The target is a cohesin domain-containing protein from a Marinimicrobia bacterium, or possibly one domain of it: MGCGFQEKDINDEFDNPLGNIDSDCGLPAMIFKPSTHYLVPNEEFSAPLFLSDSLESDQLYGGFRATVFFDPNVLDLRDVRSSQFNENVNSMFFVDSSESGRIEIVGVFIDQVNLGAQGSNNVELAEFDFKVIGEGNDTLRLSRTFVEDCQTVSEGCELVDPDDNIIEIKSYTDAIIRAN

The starting binder is a nanobody, numbered sequentially rather than by an antibody scheme: DVQLVESGGGLVNPGGSLRLSCAASGRPIITLTMGWFRQAPGKEREFVVAILANGRTKDAVSLEGRFTISRDNAKNTVYLQINSLRPEDTAVYYCASRDLFRSGSADSEDSYDYWGQGTLVTVSS

Predicted starting complex, target first:
């Protein structure tokens, strides 16, 4: 296997240990894709985060929050970017990385998002740019309280519709980092 | 933590207009739902208007559209434009905020976590 890994299908990739519990609990989902990164020290990489929903869904999205934890002894955060919010209209995208090992992002879509109308079951929310500064395994963990039987409680990751009503996130897929 | 500071209150004549400001600090207002409430002497505090993250607004129906909320994200500030002022609009006006992702209605004061000190608007009779 070369650097990184091949993505077959969004659902197949997400049978990792934490993802096996709540990565296949329905849609919408908040997912890192690819969900495994094979890296070496001093390598720089990007970890894209997506909102995933059915092409048949009529759900409209107005905004999101994602809170991500990582080991600051293994990874150094270099930047957080979003294709939904370019540098000329960044007033609708907020990043707080002031606490070591914790990243909060909030995005409010200028135009509401409907995945069915876009013809895509994924919308990229953000890309997290890192540099590997230590050896070991790590996880880019989306904040939530794990509960069995697909009853994970969202804490720090949220979706809202255009009227600011909460939309339940059903599934999560963390990114696994193998820095050797 | 969010801190809110209102300004722009004062004495105005009936039929006049006034613009209140609310400067927020601690977090960008794009991460918040922002609202205006008011409390007349001897009355309970009541909802006036709120602005959602996407810029859509919710107005108190009883105020007949005379109150307009707007915001300037670059200045991290929301505004309340009050038109056709009446003596019954005399009140302390409060700016309030809540996390965008807080459950509860934007017109319920119990869903708001941070409040300004208030600014007094007096409409002369």

The site is a face of strands bordered by loops and a little helix. It offers hydrophobic residues such as Phe94, Val106, Val108 and Val160, along with basic Arg65 and acidic Glu104, Asp163 and Asp164. Every structure and outcome described here is computed, not measured.

## Round 1: position 101

Provided Phe101 to Ser is present in CDR3, the binder's hold is predicted to loosen greatly. The phenylalanine lies against the target's Phe64, Arg65, Val106, Glu158 and Val160, while the serine variant has no reliable placement. A small polar side chain probably leaves this largely nonpolar surface uncovered.

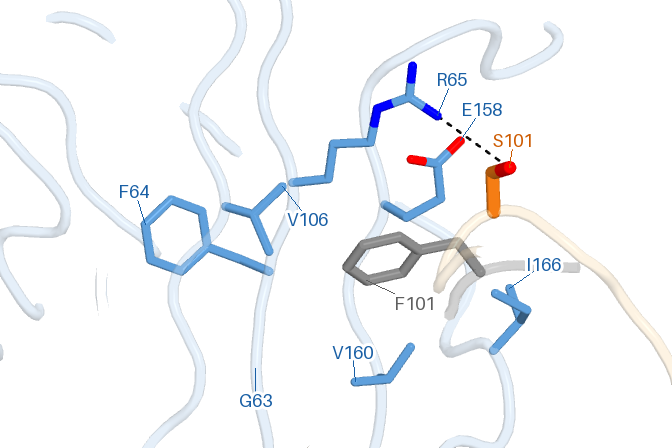
Phe101 to Ser near the target's Phe64, Arg65, Val106 and Val160, with the old side chain gray, the new one orange and target residues blue. In every panel, a dashed line is a polar contact in that particular model; some don't hold up in repeat predictions, and the text doesn't count them.

## Round 2: position 52

Judged against the best design so far, the Leu52 to Phe variant has a looser predicted hold. This CDR2 leucine rests on the target's Asp163 and Asp164. A rigid ring may fit that loop less well, though the modelled complex is too uncertain to show how.

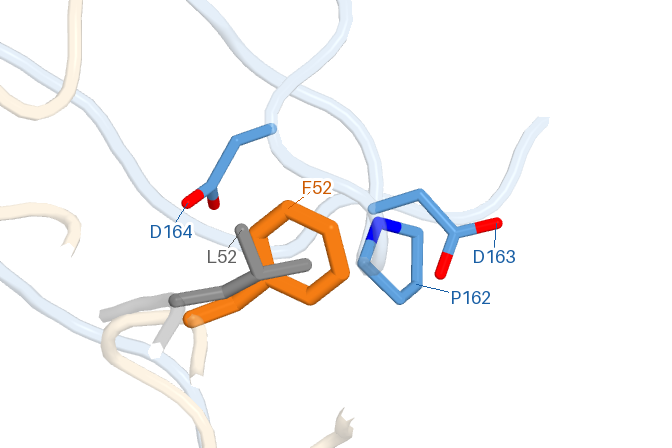
Leu52 to Phe beside the target's Pro162, Asp163 and Asp164.

## Round 3: positions 99 and 101

The binder is changed by Asp99 to Ser and Phe101 to Leu, both in CDR3, and severe impairment of binding is predicted. Serine cannot replace the aspartate's salt bridge to the target's Arg65, and leucine lacks the breadth of the ring. No dependable complex emerges, and either substitution could be responsible.

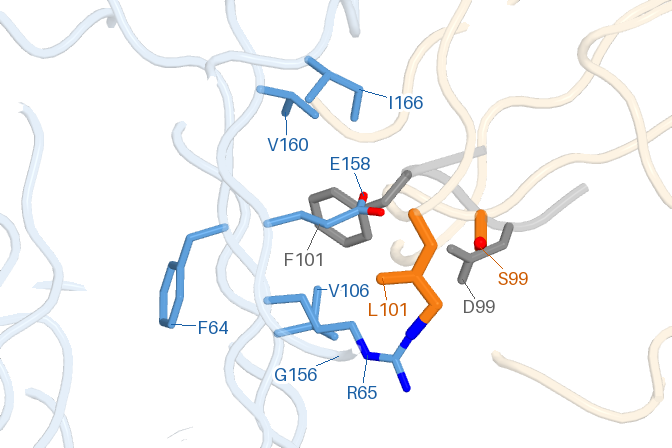
Asp99 to Ser and Phe101 to Leu, with the target's Phe64, Arg65, Val106 and Val160.

## Round 4: positions 31 and 101

Carrying Thr31 to Asn and Phe101 to Asn, the binder is predicted to bind far worse than the best design so far. Thr31, in CDR1, sits against the target's Phe94 and Val106, so both substitutions bring polar amides to hydrophobic surface. That mismatch may explain why the variant cannot be placed with confidence.

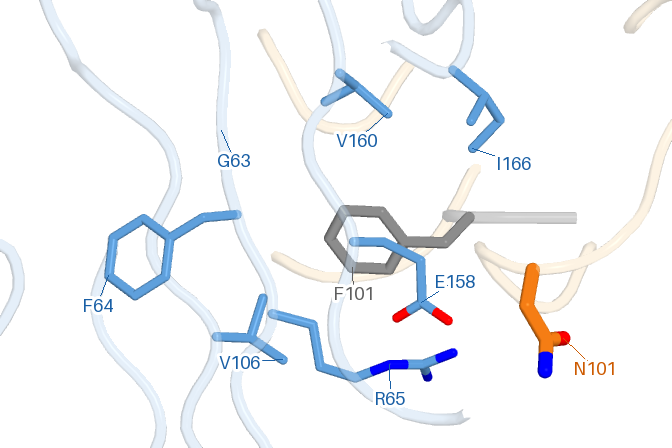
Phe101 to Asn, laid onto the earlier design's pose, near the target's Phe64, Arg65 and Val106.

## Round 5: positions 33 and 103

The pair Thr33 to Ser and Ser103 to Gly outperforms the best design so far in predicted binding. In CDR1, the threonine only grazes the target's Asp164, whereas serine hydrogen bonds to it, perhaps because losing the methyl frees the hydroxyl to turn. In CDR3, Gly103 brushes the target's Ile166 where the serine had no lasting contact. The hydrogen bond is a plausible cause, but neither substitution is tested alone. Both are carried forward.

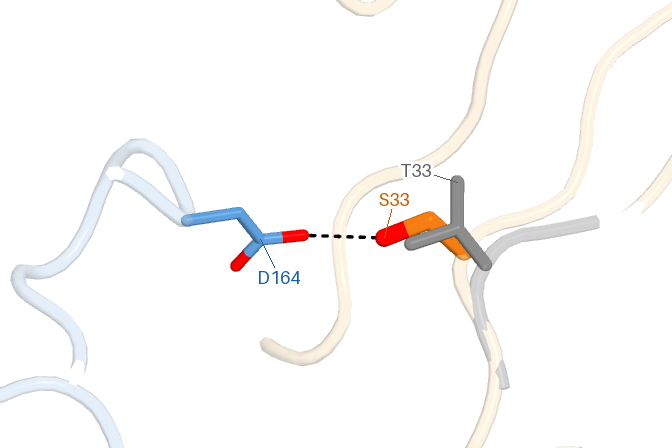
Thr33 to Ser beside the target's Asp164.

## Round 6: positions 52 and 101

With Leu52 to Phe and Phe101 to Ser in place, the binder is expected to bind much worse. These substitutions alter the packing on the target's Asp163 and Asp164 and remove the ring from the patch around its Val106. Each was unfavorable alone, and together they again leave the binding position unresolved.

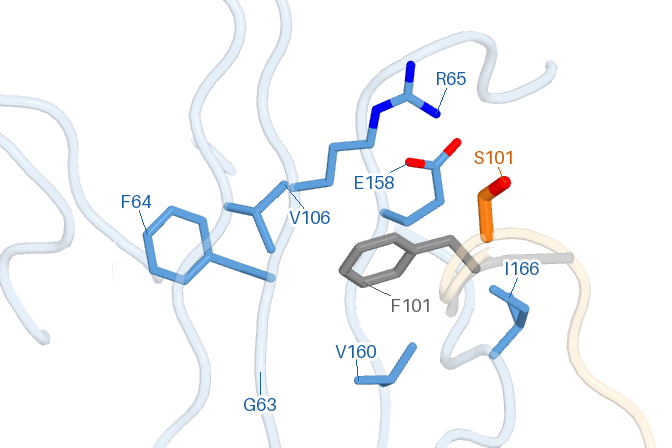
Phe101 to Ser near the target's Gly63, Phe64, Arg65, Val106 and Val160.

## Round 7: positions 54 and 56

Provided CDR2 carries Asn54 to Trp and Arg56 to Ile, the predicted hold loosens sharply. Both original side chains hydrogen bond to the backbone of the target's Pro162, and the arginine also forms a salt bridge with its Asp163. Lost polar contacts or crowding by tryptophan could matter, but there is no trustworthy structure to distinguish them.

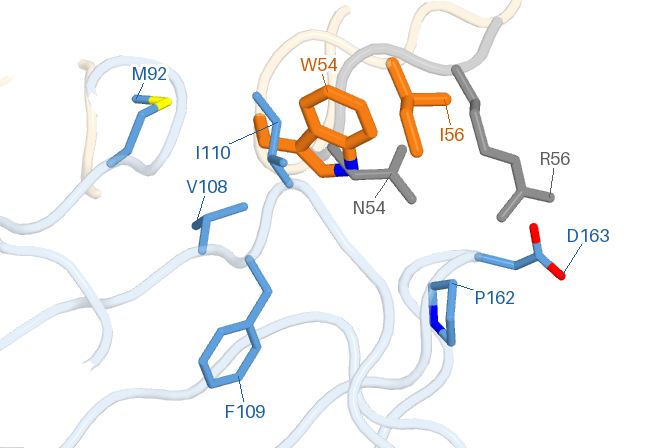
Asn54 to Trp and Arg56 to Ile, with the target's Val108, Phe109, Pro162 and Asp163.

## Round 8: positions 27 and 101

Against the best design so far, the variant with Arg27 to Gln and Phe101 to Ile has a looser modelled hold. Arg27, in CDR1, pairs with the target's Glu104 while lying near the like charge of its Arg65; glutamine makes no stable contact. Ile101 covers much of the old patch, trades the target's Glu158 for Val108 and makes a backbone hydrogen bond to Arg65.

The whole binder shifts, however. Its Leu100 gains a backbone hydrogen bond to Arg65, and its Arg102 presses against that same positive residue. Meanwhile its Asp99 loses the salt bridge, Pro28 leaves the target's Phe94, and Thr31 leaves Val106. The new contacts apparently fail to repay these losses, which cannot be assigned to either substitution alone.

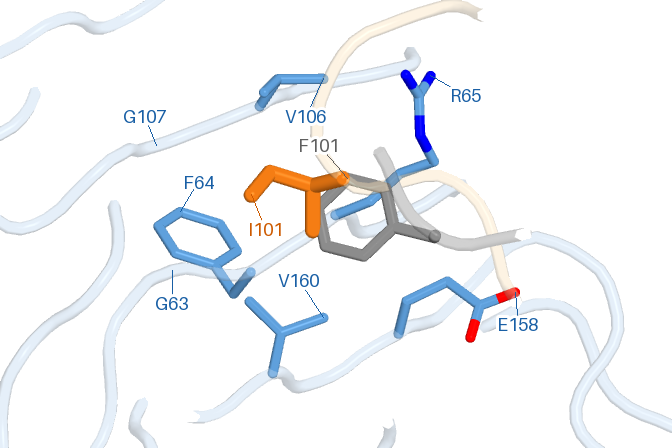
Phe101 to Ile among the target's Gly63, Phe64, Arg65, Val106 and Val160.

## Round 9: position 30

The binder is changed by Ile30 to Val in CDR1, and the predicted effect is weaker binding. Isoleucine contacts the target's Met92 and Phe94; valine keeps Met92 but exchanges Phe94 for Val108. The binder's Leu100 also gains contact with the target's Val160. The longer side chain seems to matter for reaching the aromatic ring.

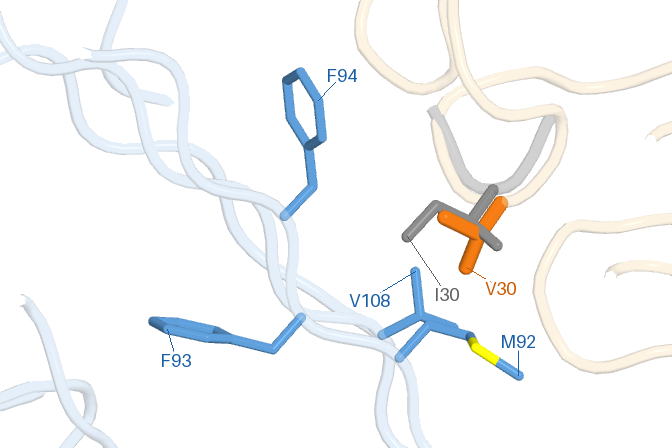
Ile30 to Val near the target's Met92, Phe93, Phe94 and Val108.

## Round 10: position 31

Carrying Thr31 to Ile, the binder is computed to bind worse than the best design so far. Either side chain lies against the target's Phe94 and Val106. Elsewhere the binder's Leu100 gains the target's Val160, but its Ala53 loses a backbone hydrogen bond to Asp164. The added bulk may nudge CDR2 out of position.

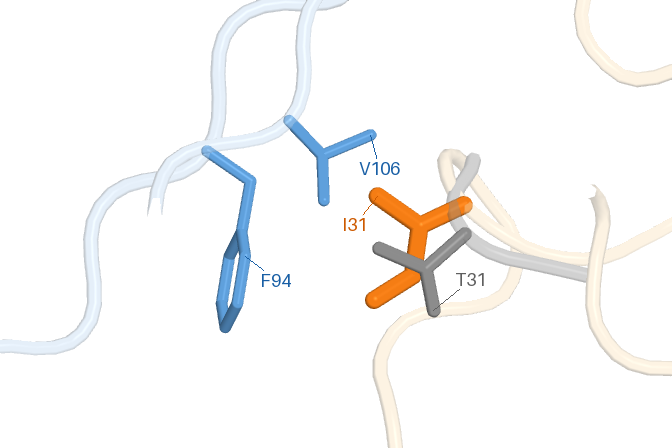
Thr31 to Ile against the target's Phe94 and Val106.

## Round 11: position 53

The substitution Ala53 to Thr, in CDR2, underperforms the best design so far in predicted binding. Threonine preserves the packing on the target's Val108 and the backbone hydrogen bond to its Asp164, and adds a further hydrogen bond to that aspartate. These contacts do not explain the decline.

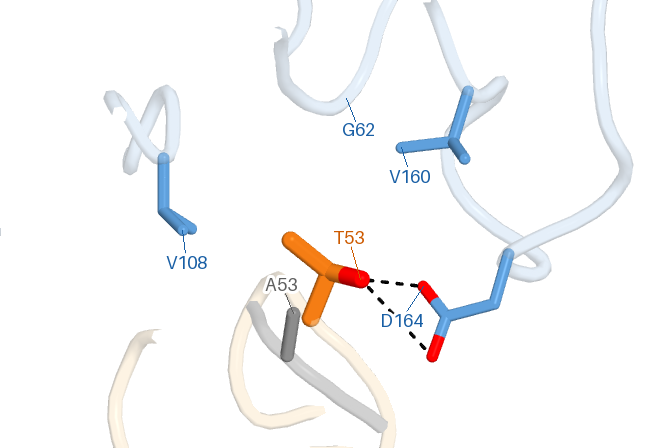
Ala53 to Thr near the target's Gly62, Val108, Val160 and Asp164.

## Round 12: positions 56 and 106

With Arg56 to Asp and Ala106 to Asn in place, the binder is expected to bind better. Asp56 makes no sustained contact, giving up the arginine's bonds to the target's Pro162 and Asp163, and the binder's Asn54 also loses its hydrogen bond to Pro162. The binder's Asn106, in CDR3, just reaches Asp163, which the alanine did not. The contacts leave the gain unexplained, though they suggest the salt bridge is dispensable. Both substitutions are kept.

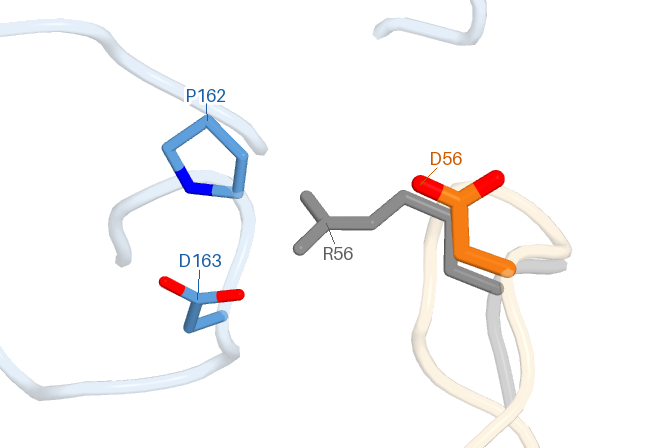
Arg56 to Asp near the target's Pro162 and Asp163.

## Round 13: positions 28 and 51

Provided Pro28 to Ala and Ile51 to Phe are present, the hold is predicted to loosen greatly. The CDR1 proline rests on the target's Phe94, while Ile51 in CDR2 has no persistent target contact. The variant finds no convincing placement. Alanine may relax CDR1, or phenylalanine may disturb the nanobody's own packing.

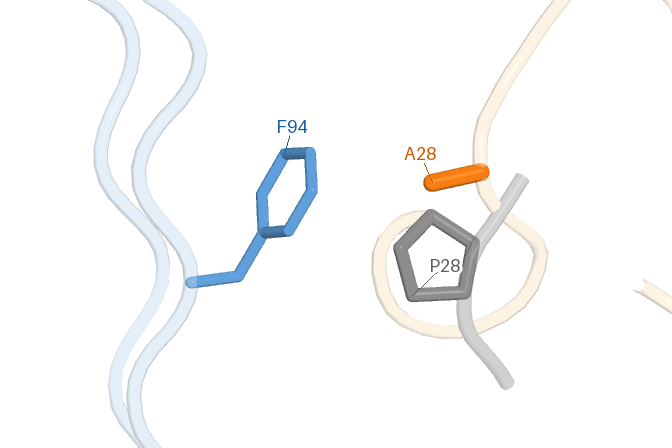
Pro28 to Ala beside the target's Phe94.

## Round 14: position 54

Judged against the best design so far, the Asn54 to Ile variant has a firmer predicted hold. The asparagine, now without its hydrogen bond, only skims the target's Val108, Phe109, Ile110 and Pro162. Isoleucine settles against the target's Gly62 and Pro162. A moderately sized hydrophobic side chain probably suits this nonpolar spot better than an unpaired amide, and it is carried forward.

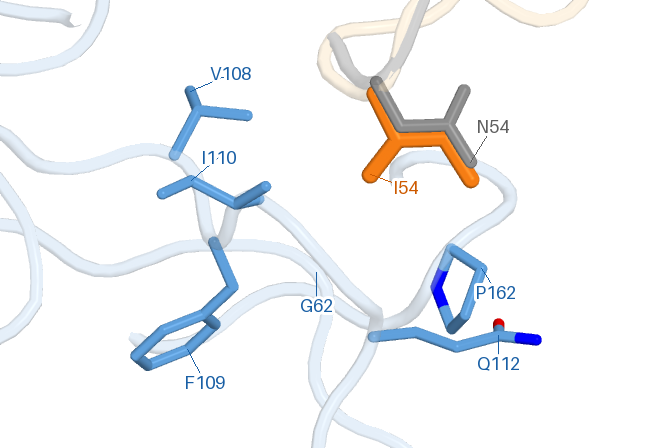
Asn54 to Ile among the target's Gly62, Val108, Phe109, Ile110 and Pro162.

## Round 15: positions 51 and 99

The binder is changed by Ile51 to Leu and Asp99 to Glu, and a large loss of binding is predicted. Ile51 makes only glancing contact with the target's Asp164, while Asp99 pairs with its Arg65. Both substitutions are conservative, yet no credible complex results. The salt bridge may need aspartate's length, or CDR2 may need isoleucine's shape.

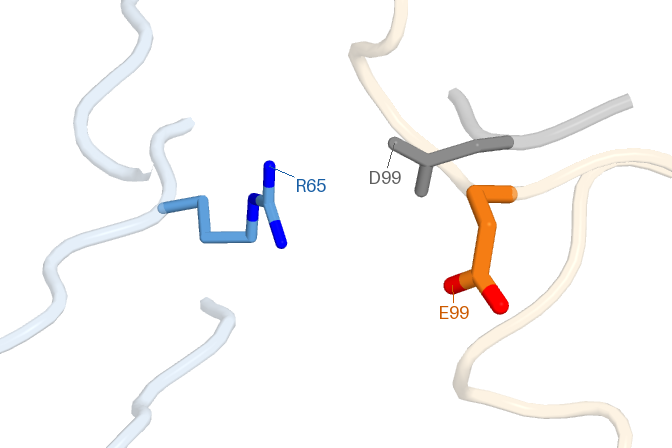
Asp99 to Glu beside the target's Arg65.

## Round 16: position 53

Carrying Ala53 to Tyr, the binder is predicted to bind far worse than the best design so far. Alanine fits against the target's Val108 with its backbone bonded to Asp164, whereas the tyrosine variant cannot be positioned reliably. Together with the milder decline for threonine, this suggests there is little spare room.

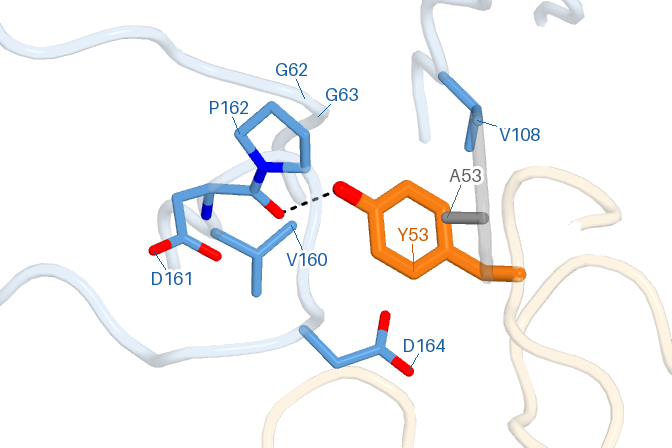
Ala53 to Tyr near the target's Gly62, Val108, Val160 and Asp164.

## Round 17: position 101

The substitution Phe101 to Ala falls far short of the best design so far in predicted binding, and its placement is uncertain. A methyl group cannot span the target's surface from Phe64 to Val160. Since alanine is nonpolar, lost size probably matters here, beyond any cost of adding polarity.

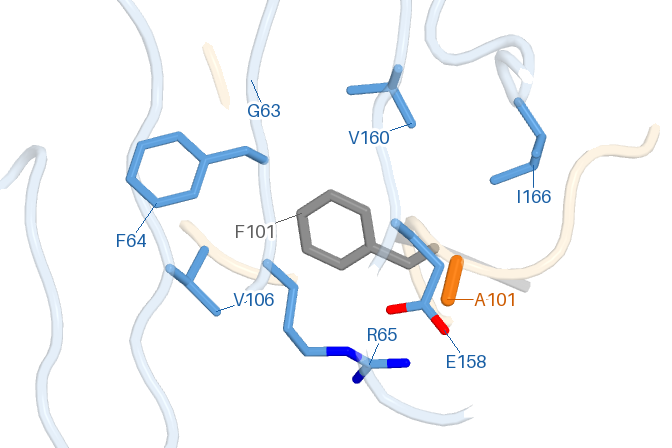
Phe101 to Ala, laid onto the earlier design's pose, near the target's Phe64, Arg65, Val106 and Val160.

## The resulting design

The best design overall comes from round 14 and combines Thr33 to Ser, Asn54 to Ile, Arg56 to Asp, Ser103 to Gly and Ala106 to Asn. Its interface is modelled with confidence, and its predicted binding is far better than the starting binder's.

Its sequence is: DVQLVESGGGLVNPGGSLRLSCAASGRPIITLSMGWFRQAPGKEREFVVAILAIGDTKDAVSLEGRFTISRDNAKNTVYLQINSLRPEDTAVYYCASRDLFRGGSNDSEDSYDYWGQGTLVTVSS

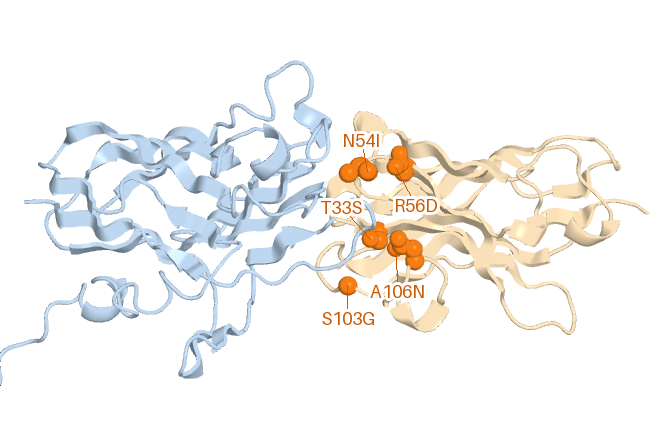
The final complex, with the target pale blue, the binder pale orange and side chains that differ from the start as orange spheres.

## What the target asks of a binder

The predictions favor a broad aromatic side chain at binder position 101, covering the target's Phe64, Arg65, Val106 and Val160. Every variant replacing Phe101 fares worse. Around the target's Phe94, they favor the binder's Ile30 over valine and Thr31 over isoleucine. Keeping its Pro28 and Ile51, and the salt bridges from its Arg27 and Asp99 to the target's Glu104 and Arg65, is prudent, although these positions are only changed in pairs.

Along the target's loop from Pro162 to Asp164, the predictions favor leucine at binder position 52, a small alanine at 53 and hydrophobic isoleucine at 54. The preferred design also has Ser33 hydrogen bonded to the target's Asp164, and does without a positive charge at position 56. They argue against aromatic bulk at 52 or 53, small or polar residues at 101, and judging a substitution by added hydrogen bonds alone.